Engineer: What surface does this nanobody cover on its target, the phage gp6-like head-tail connector protein from Rhodobacterales?

Analyst: A mostly helical, largely hydrophobic patch, with some basic residues and loop segments. Both the structures and the binding effects are predictions, drawn from evaluating computer-built interfaces rather than from measurement.

Engineer: The target sequence is: MTPYLVVPPATMPVDLAALKAHLRVDGYTDNAQIEALQAGAVAMLDGWGGALGRCILPQTWAIDVTGPGPHLLPFPDASDVAVTAEGGALSSVQRNGALGVSVEVQDASAGQDITITAQYALPDARRPAAEVLIKLIVGNWYENRESVVVGMSVNELPMAANALISALRWFRV

The starting nanobody is: EVQLVESGGGLVQAGGSLRLSCVASGIDISGDILAWYRQPPGNERDWVATIDDDTLLYADSVKGRFTVSRDNAKNTLYLQMNSLEPEDTATYYCWDHRGNIWGQGTLVTVSS

Co-folded model of the target and the binder:
Amino acid sequence: MTPYLVVPPATMPVDLAALKAHLRVDGYTDNAQIEALQAGAVAMLDGWGGALGRCILPQTWAIDVTGPGPHLLPFPDASDVAVTAEGGALSSVQRNGALGVSVEVQDASAGQDITITAQYALPDARRPAAEVLIKLIVGNWYENRESVVVGMSVNELPMAANALISALRWFRV
Amino acid sequence: EVQLVESGGGLVQAGGSLRLSCVASGIDISGDILAWYRQPPGNERDWVATIDDDTLLYADSVKGRFTVSRDNAKNTLYLQMNSLEPEDTATYYCWDHRGNIWGQGTLVTVSS
């Protein structure tokens, strides 16, 4: 089941000032470009279809499923799980297991269409790793903004960035 | 000319300790993202640790045993390696994100 975004993140993970300090950039000339590079890095990493297989900043996603479950959620780190159907809210139980987070909807009938929404965010302990990763990606793209490699489909990430992706990545079955 | 030069490698028995140093010249590494990597014999280069200001990140295999640090006054990155295991045997490289610069490596051999 394909999840859909309900509430996007309110901000970007790294302040523009922090990015500019990392890049050793003074003045205002490149602000819009640097902001666009972060947006691109986040789009590559975050949410559904992102390389991390998880959400960085707090955001709300929904899935439409049928029956009481158990239903495997699309990402780890779920909170504020809410279940709704025609007729209103339903009670649910969240379980954390080896395959990820699942939700059982005990009040749902077999064949009943339901919507499960949850908030997702990286645990605070992992947030600094995501910020370093974004700085590395933005730094690489900024330093090579005039030197796109001909014949490549996309700029390759430096080895250090790929290592952090592997350290943060969640695999959903 | 910009260079990173690793030192402090050598032969050590399991359970022992070593401190690696990486001295930068031609650049000021203050405020840079710096990392340690290692390449075990016959294997690919693996990430070990990263430092960004006060943020210290470690590979799971070295957490609790290795400590990354830096001394900006000496323009030097360090890796303190404790409780060494034979699986830690590798050539260790330092890396500076600015300019994607690598050192030449220092060999660490951990014997049983």

Numbering is sequential along each chain, with no antibody scheme. How do the two meet?

Analyst: The binder's CDR1 and CDR3 lie near target H22, R24 and L136, and its CDR2 near target A129, V132 and K135. Its framework residues Y37, R45, W47 and W102 cover the target stretch from M159 to L164.

Engineer: The first mutant is I33T, in the binder's CDR1. What happens?

Analyst: The modelled interface holds about level. I33 nestles against target H22, V132, K135 and L136, whereas the smaller, more polar threonine keeps only L136. Binder W47 picks up target A167, which may compensate. I33 stays.

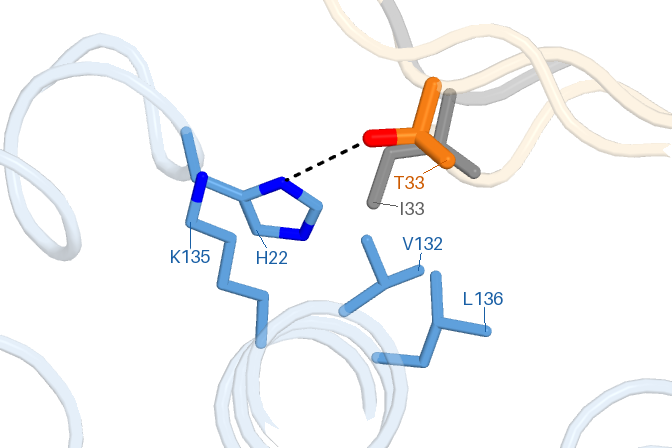
Close-up of I33T with target H22, V132, K135 and L136, showing the old side chain in gray, the new one in orange and target residues in blue. The close-ups each come from a single predicted structure, whose polar contacts are dashed; some don't hold up in repeat predictions, and the text doesn't count them.

Engineer: What about threonine in CDR2, with L57T?

Analyst: That is predicted to diminish binding sharply. L57 rests on target A129, V132 and L164, and the mutant has no reliable placement on the target. Threonine is probably too short and polar for this hydrophobic spot, so leucine remains.

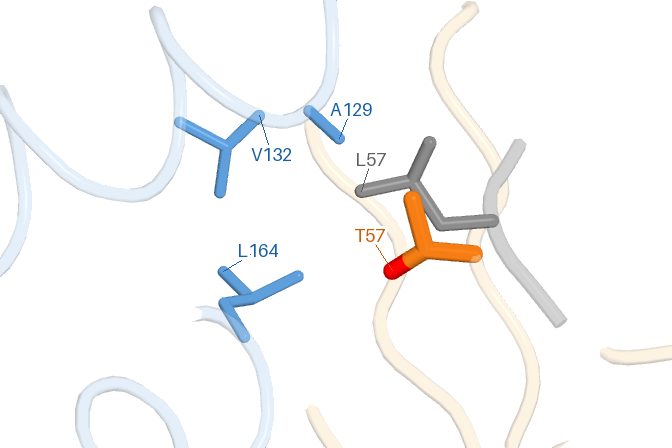
L57T beside target A129, V132 and L164.

Engineer: How does D32L fare, back in CDR1?

Analyst: The modelled interface deteriorates. D32 forms a salt bridge with target R24, which uncharged leucine cannot do, and the binding arrangement becomes uncertain. The charge pair may help position the loop. The aspartate is kept.

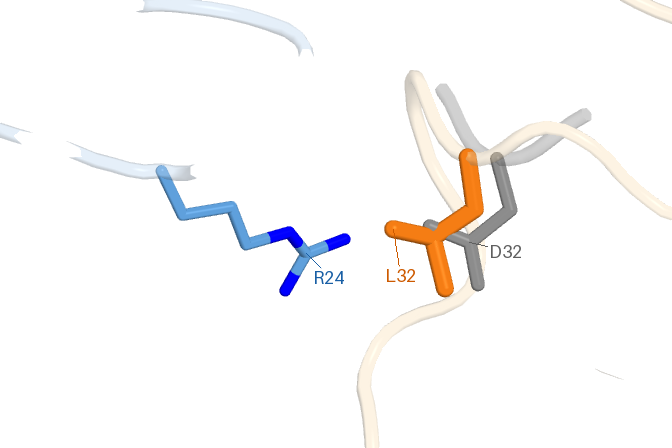
D32L next to target R24.

Engineer: And reversing a charge in CDR2, with D52R?

Analyst: Predicted binding is greatly diminished. D52 touches target V132 and pairs with target K135. Arginine would put a bulky positive group beside that lysine, a likely reason why no convincing complex emerges. D52 stays.

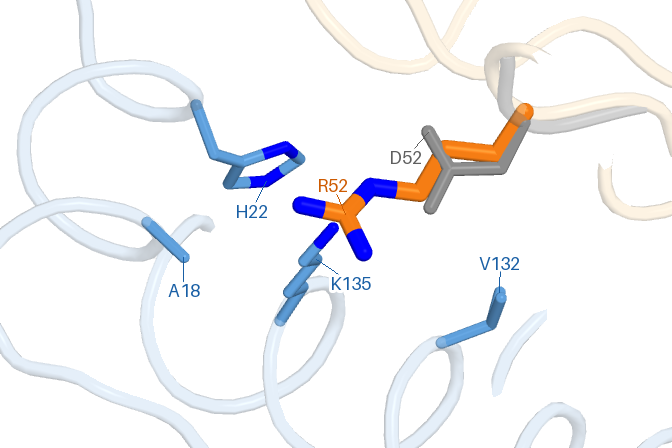
D52R, laid onto the earlier design's pose, with target A18, H22, V132 and K135.

Engineer: D28E lengthens an acidic side chain in CDR1. Does that matter?

Analyst: Predicted binding is essentially unchanged. Both residues hydrogen-bond to target R24 through their own backbone, which could explain the indifference to side-chain length. Binder H97 loses its hydrogen bond to target H22 at no evident cost. The starting sequence is still the best design so far.

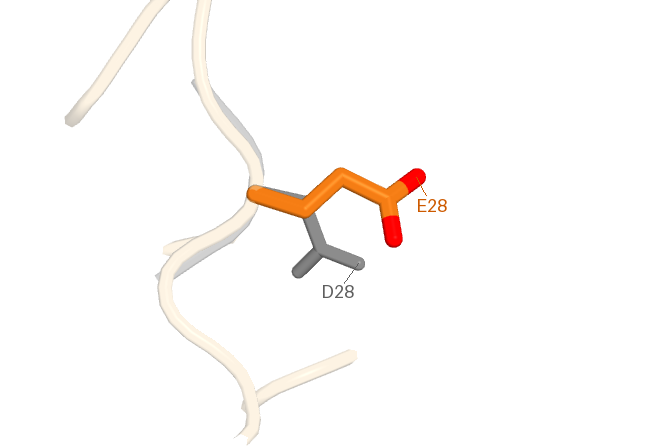
D28E, with no target residue near enough to be drawn.

Engineer: What does R98Y do in CDR3?

Analyst: It is predicted to boost binding. R98 lies against target R24, bringing like charges together. Tyrosine keeps the contact with a neutral ring, so relief of repulsion may contribute. Elsewhere, binder T55 gains target P128, while binder S30 loses its backbone hydrogen bond to R24. This mutant becomes the best design so far.

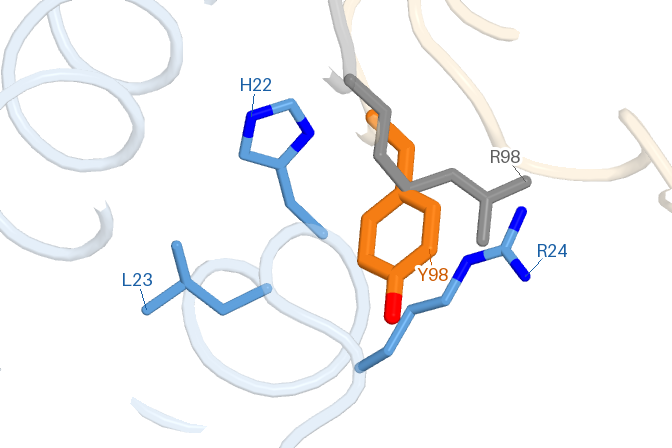
R98Y with target H22, L23 and R24.

Engineer: Next door, H97G removes a side chain altogether. What follows?

Analyst: The modelled interface improves. In the best design so far, H97 presses against target H22, L136 and G139, while glycine only grazes H22 and L136. Other binder residues rearrange their contacts: Y37 trades target M159 for A163, L57 trades L164 for P128, W47 gains A167, and T55 slips off P128. Removing bulk may let the whole nanobody settle more comfortably. H97G is carried forward with R98Y.

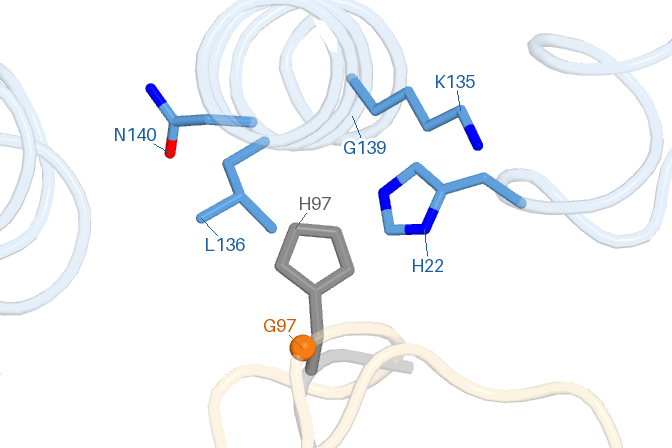
H97G among target H22, K135, L136, G139 and N140.

Engineer: Further along CDR3, how does N100S compare?

Analyst: This substitution is predicted to diminish binding. N100 merely brushes target P158, and serine has no consistent contact with the target. So small a difference doesn't really explain the result. Asparagine is retained.

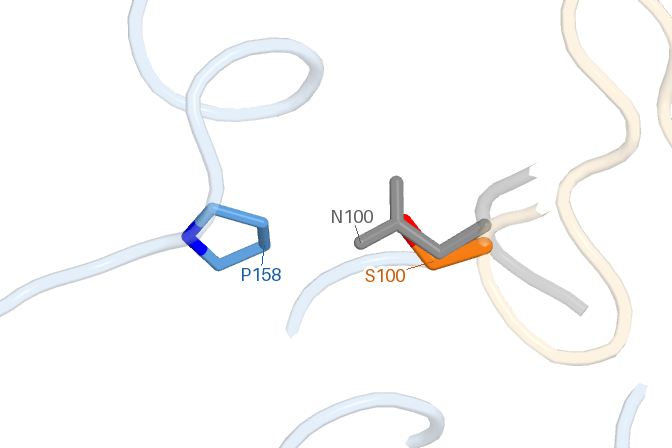
N100S near target P158.

Engineer: Suppose binder position 98 takes a leucine, Y98L?

Analyst: Then the modelled interface deteriorates. Y98 now lies across both target L23 and R24, but leucine reaches only R24, and the return of binder S30's backbone hydrogen bond to R24 doesn't make up the difference. Hydrophobicity alone appears insufficient, so tyrosine stays.

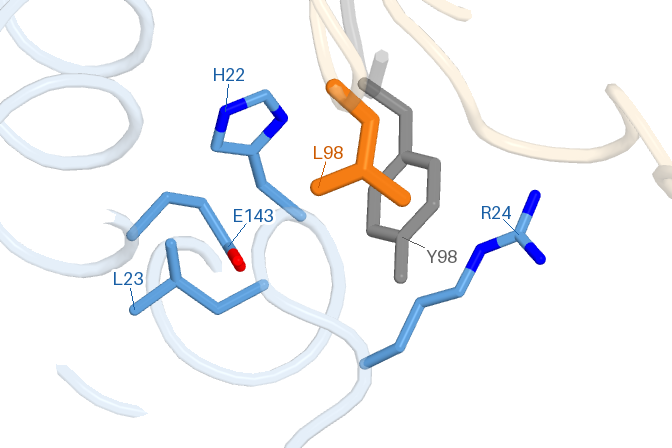
Y98L with target H22, L23, R24 and E143.

Engineer: And restoring the original residue with Y98R, now that G97 is present?

Analyst: Predicted binding is about the same. Arginine again meets the like charge of target R24, and it misses L23. Binder S30 regains its hydrogen bond to R24, while binder W47 loses target A163. Tyrosine's earlier advantage thus seems to depend on its surroundings, and repulsion cannot be the whole story. Y98 is kept.

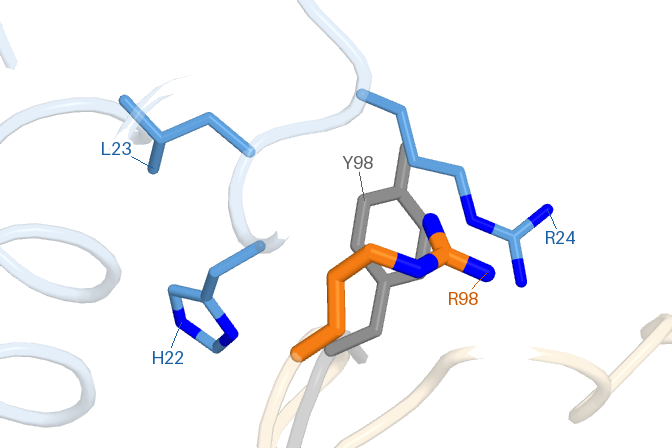
Y98R alongside target H22, L23 and R24.

Engineer: What comes of a larger side chain in CDR2, T55Y?

Analyst: The modelled interface neither improves nor deteriorates appreciably. T55 only skims target P128, and tyrosine settles against it, as aromatic rings often do with proline. However, binder L57 loses target V132, so the effects may cancel. T55 remains.

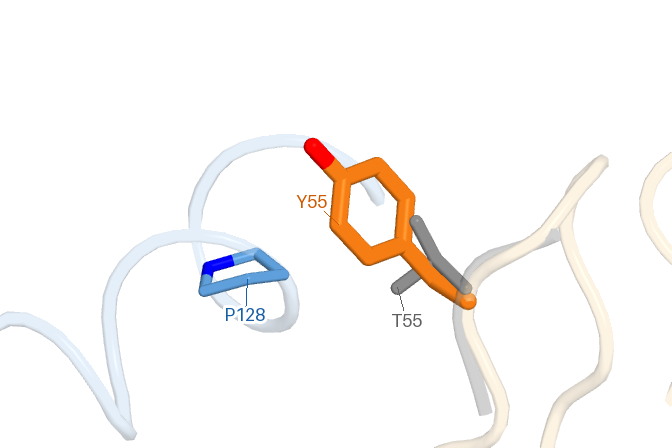
T55Y beside target P128.

Engineer: Does N100K, adding a charge to CDR3, change anything?

Analyst: It makes little difference to predicted binding. Asparagine's faint touch on target P158 gives way to lysine lying against target N140, and binder W102 gains contact with target M159. New contacts evidently need not bring an advantage, and the substitution is not adopted.

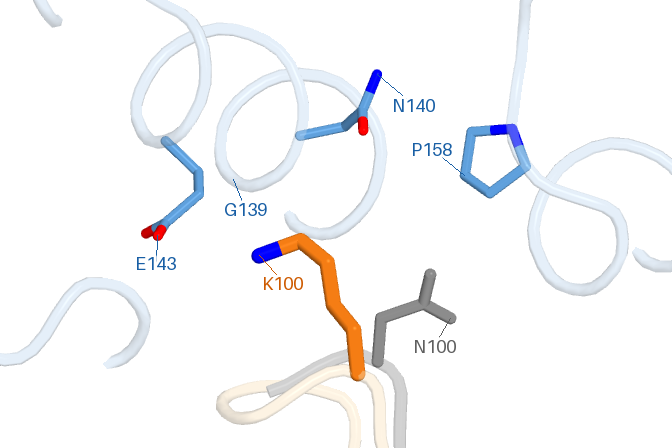
N100K with target G139, N140, E143 and P158.

Engineer: L57I swaps a CDR2 residue for its isomer. What is the outcome?

Analyst: A boost in predicted binding. Both side chains touch target P128, A129 and V132, so the contacts don't explain it. Isoleucine branches closer to the backbone and may fit more snugly, though threonine's earlier result suggests that such branching also needs hydrophobic bulk. L57I joins H97G/R98Y in the best design so far.

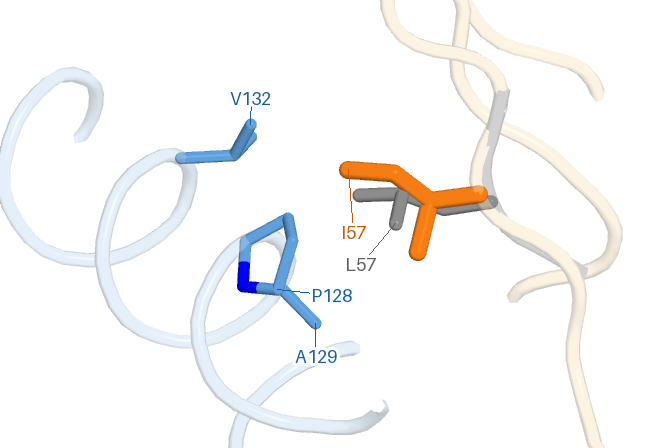
L57I against target P128, A129 and V132.

Engineer: How about a small polar residue in CDR3, Y98S?

Analyst: The modelled interface deteriorates badly. Serine hydrogen-bonds to the backbone of target H22 but gives up tyrosine's cover of L23 and R24. Binder I27 picks up R24 and binder Y37 shifts from target A163 to M159, while binder W47 and T50 lose target A167 and V132, respectively. A hydrogen bond seems a poor exchange for a large side chain here, and Y98 stays.

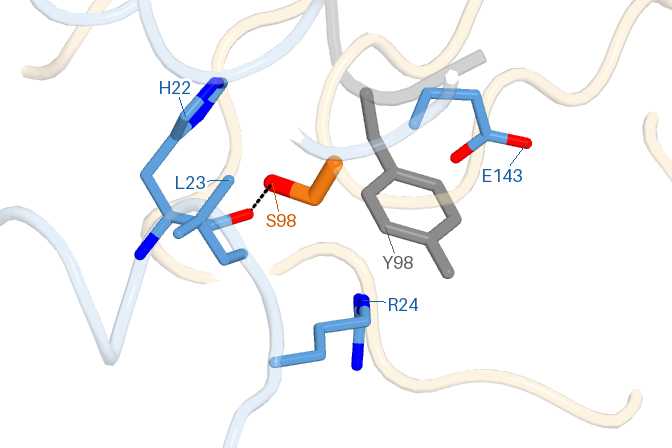
Y98S with target H22, L23, R24 and E143.

Engineer: What does proline do in CDR1, as D32P?

Analyst: It is predicted to diminish binding severely. The salt bridge to target R24 is no longer possible, and the nanobody's position cannot be pinned down. Leucine also removed that charge, but proline restricts the backbone as well, which may add to the damage. D32 is retained.

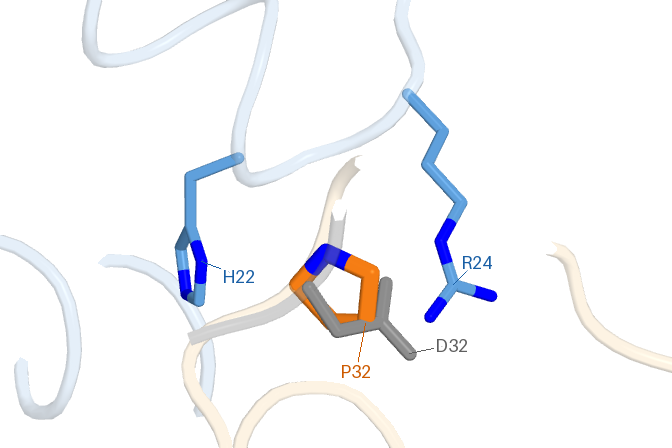
D32P near target H22 and R24.

Engineer: And G97M, which puts a flexible, hydrophobic side chain into CDR3?

Analyst: Predicted binding is diminished by a wide margin. Glycine sits lightly against target H22 and L136, and with methionine there is no dependable pose. Together with the histidine result, this suggests tight space or a loop that benefits from glycine's flexibility. G97 stays.

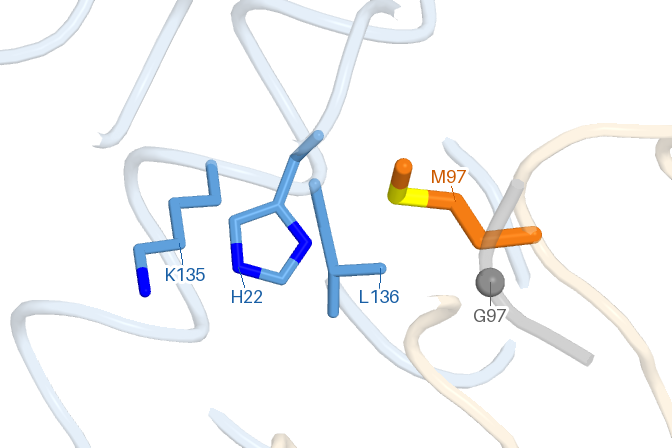
G97M with target H22, K135 and L136.

Engineer: Y98F removes just a hydroxyl from the binder. Is there an effect?

Analyst: The modelled interface is much as before. Phenylalanine covers target L23 and R24 just as tyrosine does, so the hydroxyl looks dispensable. With no clear gain, tyrosine is kept.

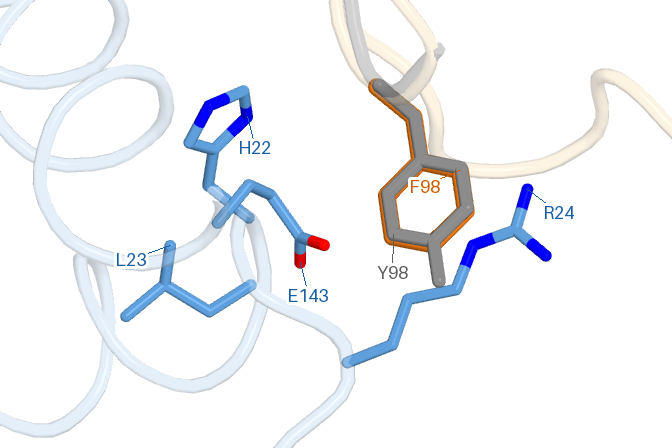
Y98F beside target H22, L23, R24 and E143.

Engineer: What about a different aromatic residue in CDR3, W95Y?

Analyst: The modelled interface improves. Tryptophan and tyrosine both lie against target L136 and A160, so the contacts leave the reason open. The smaller ring may simply sit more easily between them. This substitution is adopted.

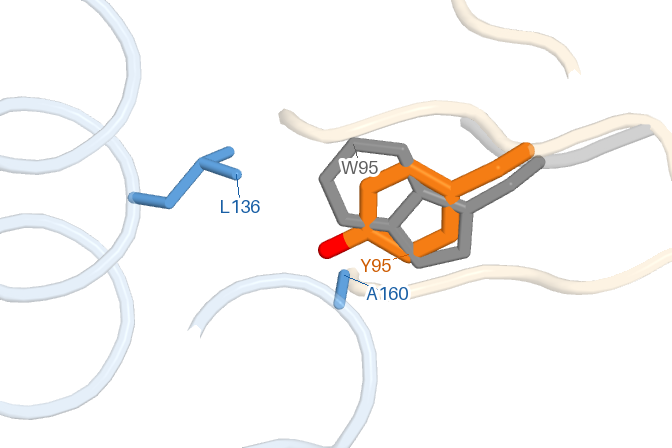
W95Y with target L136 and A160.

Engineer: Which design comes out best overall?

Analyst: The one carrying L57I/W95Y/H97G/R98Y. It is predicted to bind far better than the starting nanobody, and its interface is modelled with confidence.

Its sequence is: EVQLVESGGGLVQAGGSLRLSCVASGIDISGDILAWYRQPPGNERDWVATIDDDTLIYADSVKGRFTVSRDNAKNTLYLQMNSLEPEDTATYYCYDGYGNIWGQGTLVTVSS

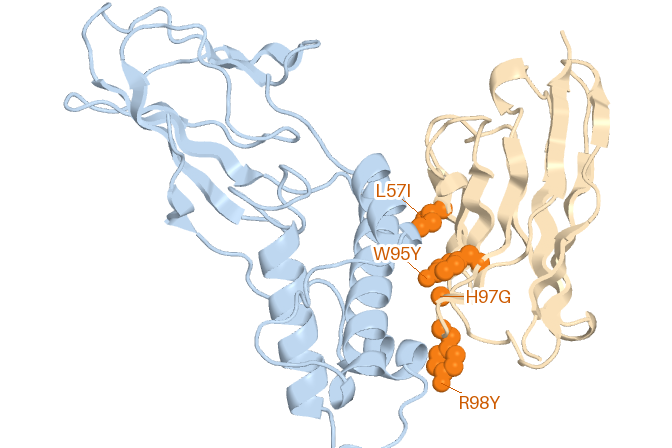
The whole final complex, with the target in pale blue, the binder in pale orange and the side chains that differ from the start as orange spheres.

Engineer: So what does this target want from a binder?

Analyst: The predictions favor well-fitted hydrophobic packing flanked by acidic residues. Binder D32 pairs with target R24, and binder D52 with target K135, and every replacement tried at those positions diminishes predicted binding. Binder D60 also pairs with target R126 in the final model, and binder Y37, R45, W47 and W102 cover the target from M159 to A167, although no mutant tests these residues.

On the binder, the preferred side chains are isoleucine at 57 against target P128 and A129, tyrosine at 95 against target L136 and A160, and glycine at 97. Position 98, beside target R24, favors a large side chain, either tyrosine or phenylalanine, with arginine comparable once G97 is present. Positions 28, 33 and 55 tolerate the substitutions tried, and 100 accepts lysine.

The predictions argue against losing either tested salt bridge, and against threonine at 57, bulk at 97, leucine or serine at 98 and serine at 100. They favor a comfortable fit across the whole surface over extra contacts at any one position.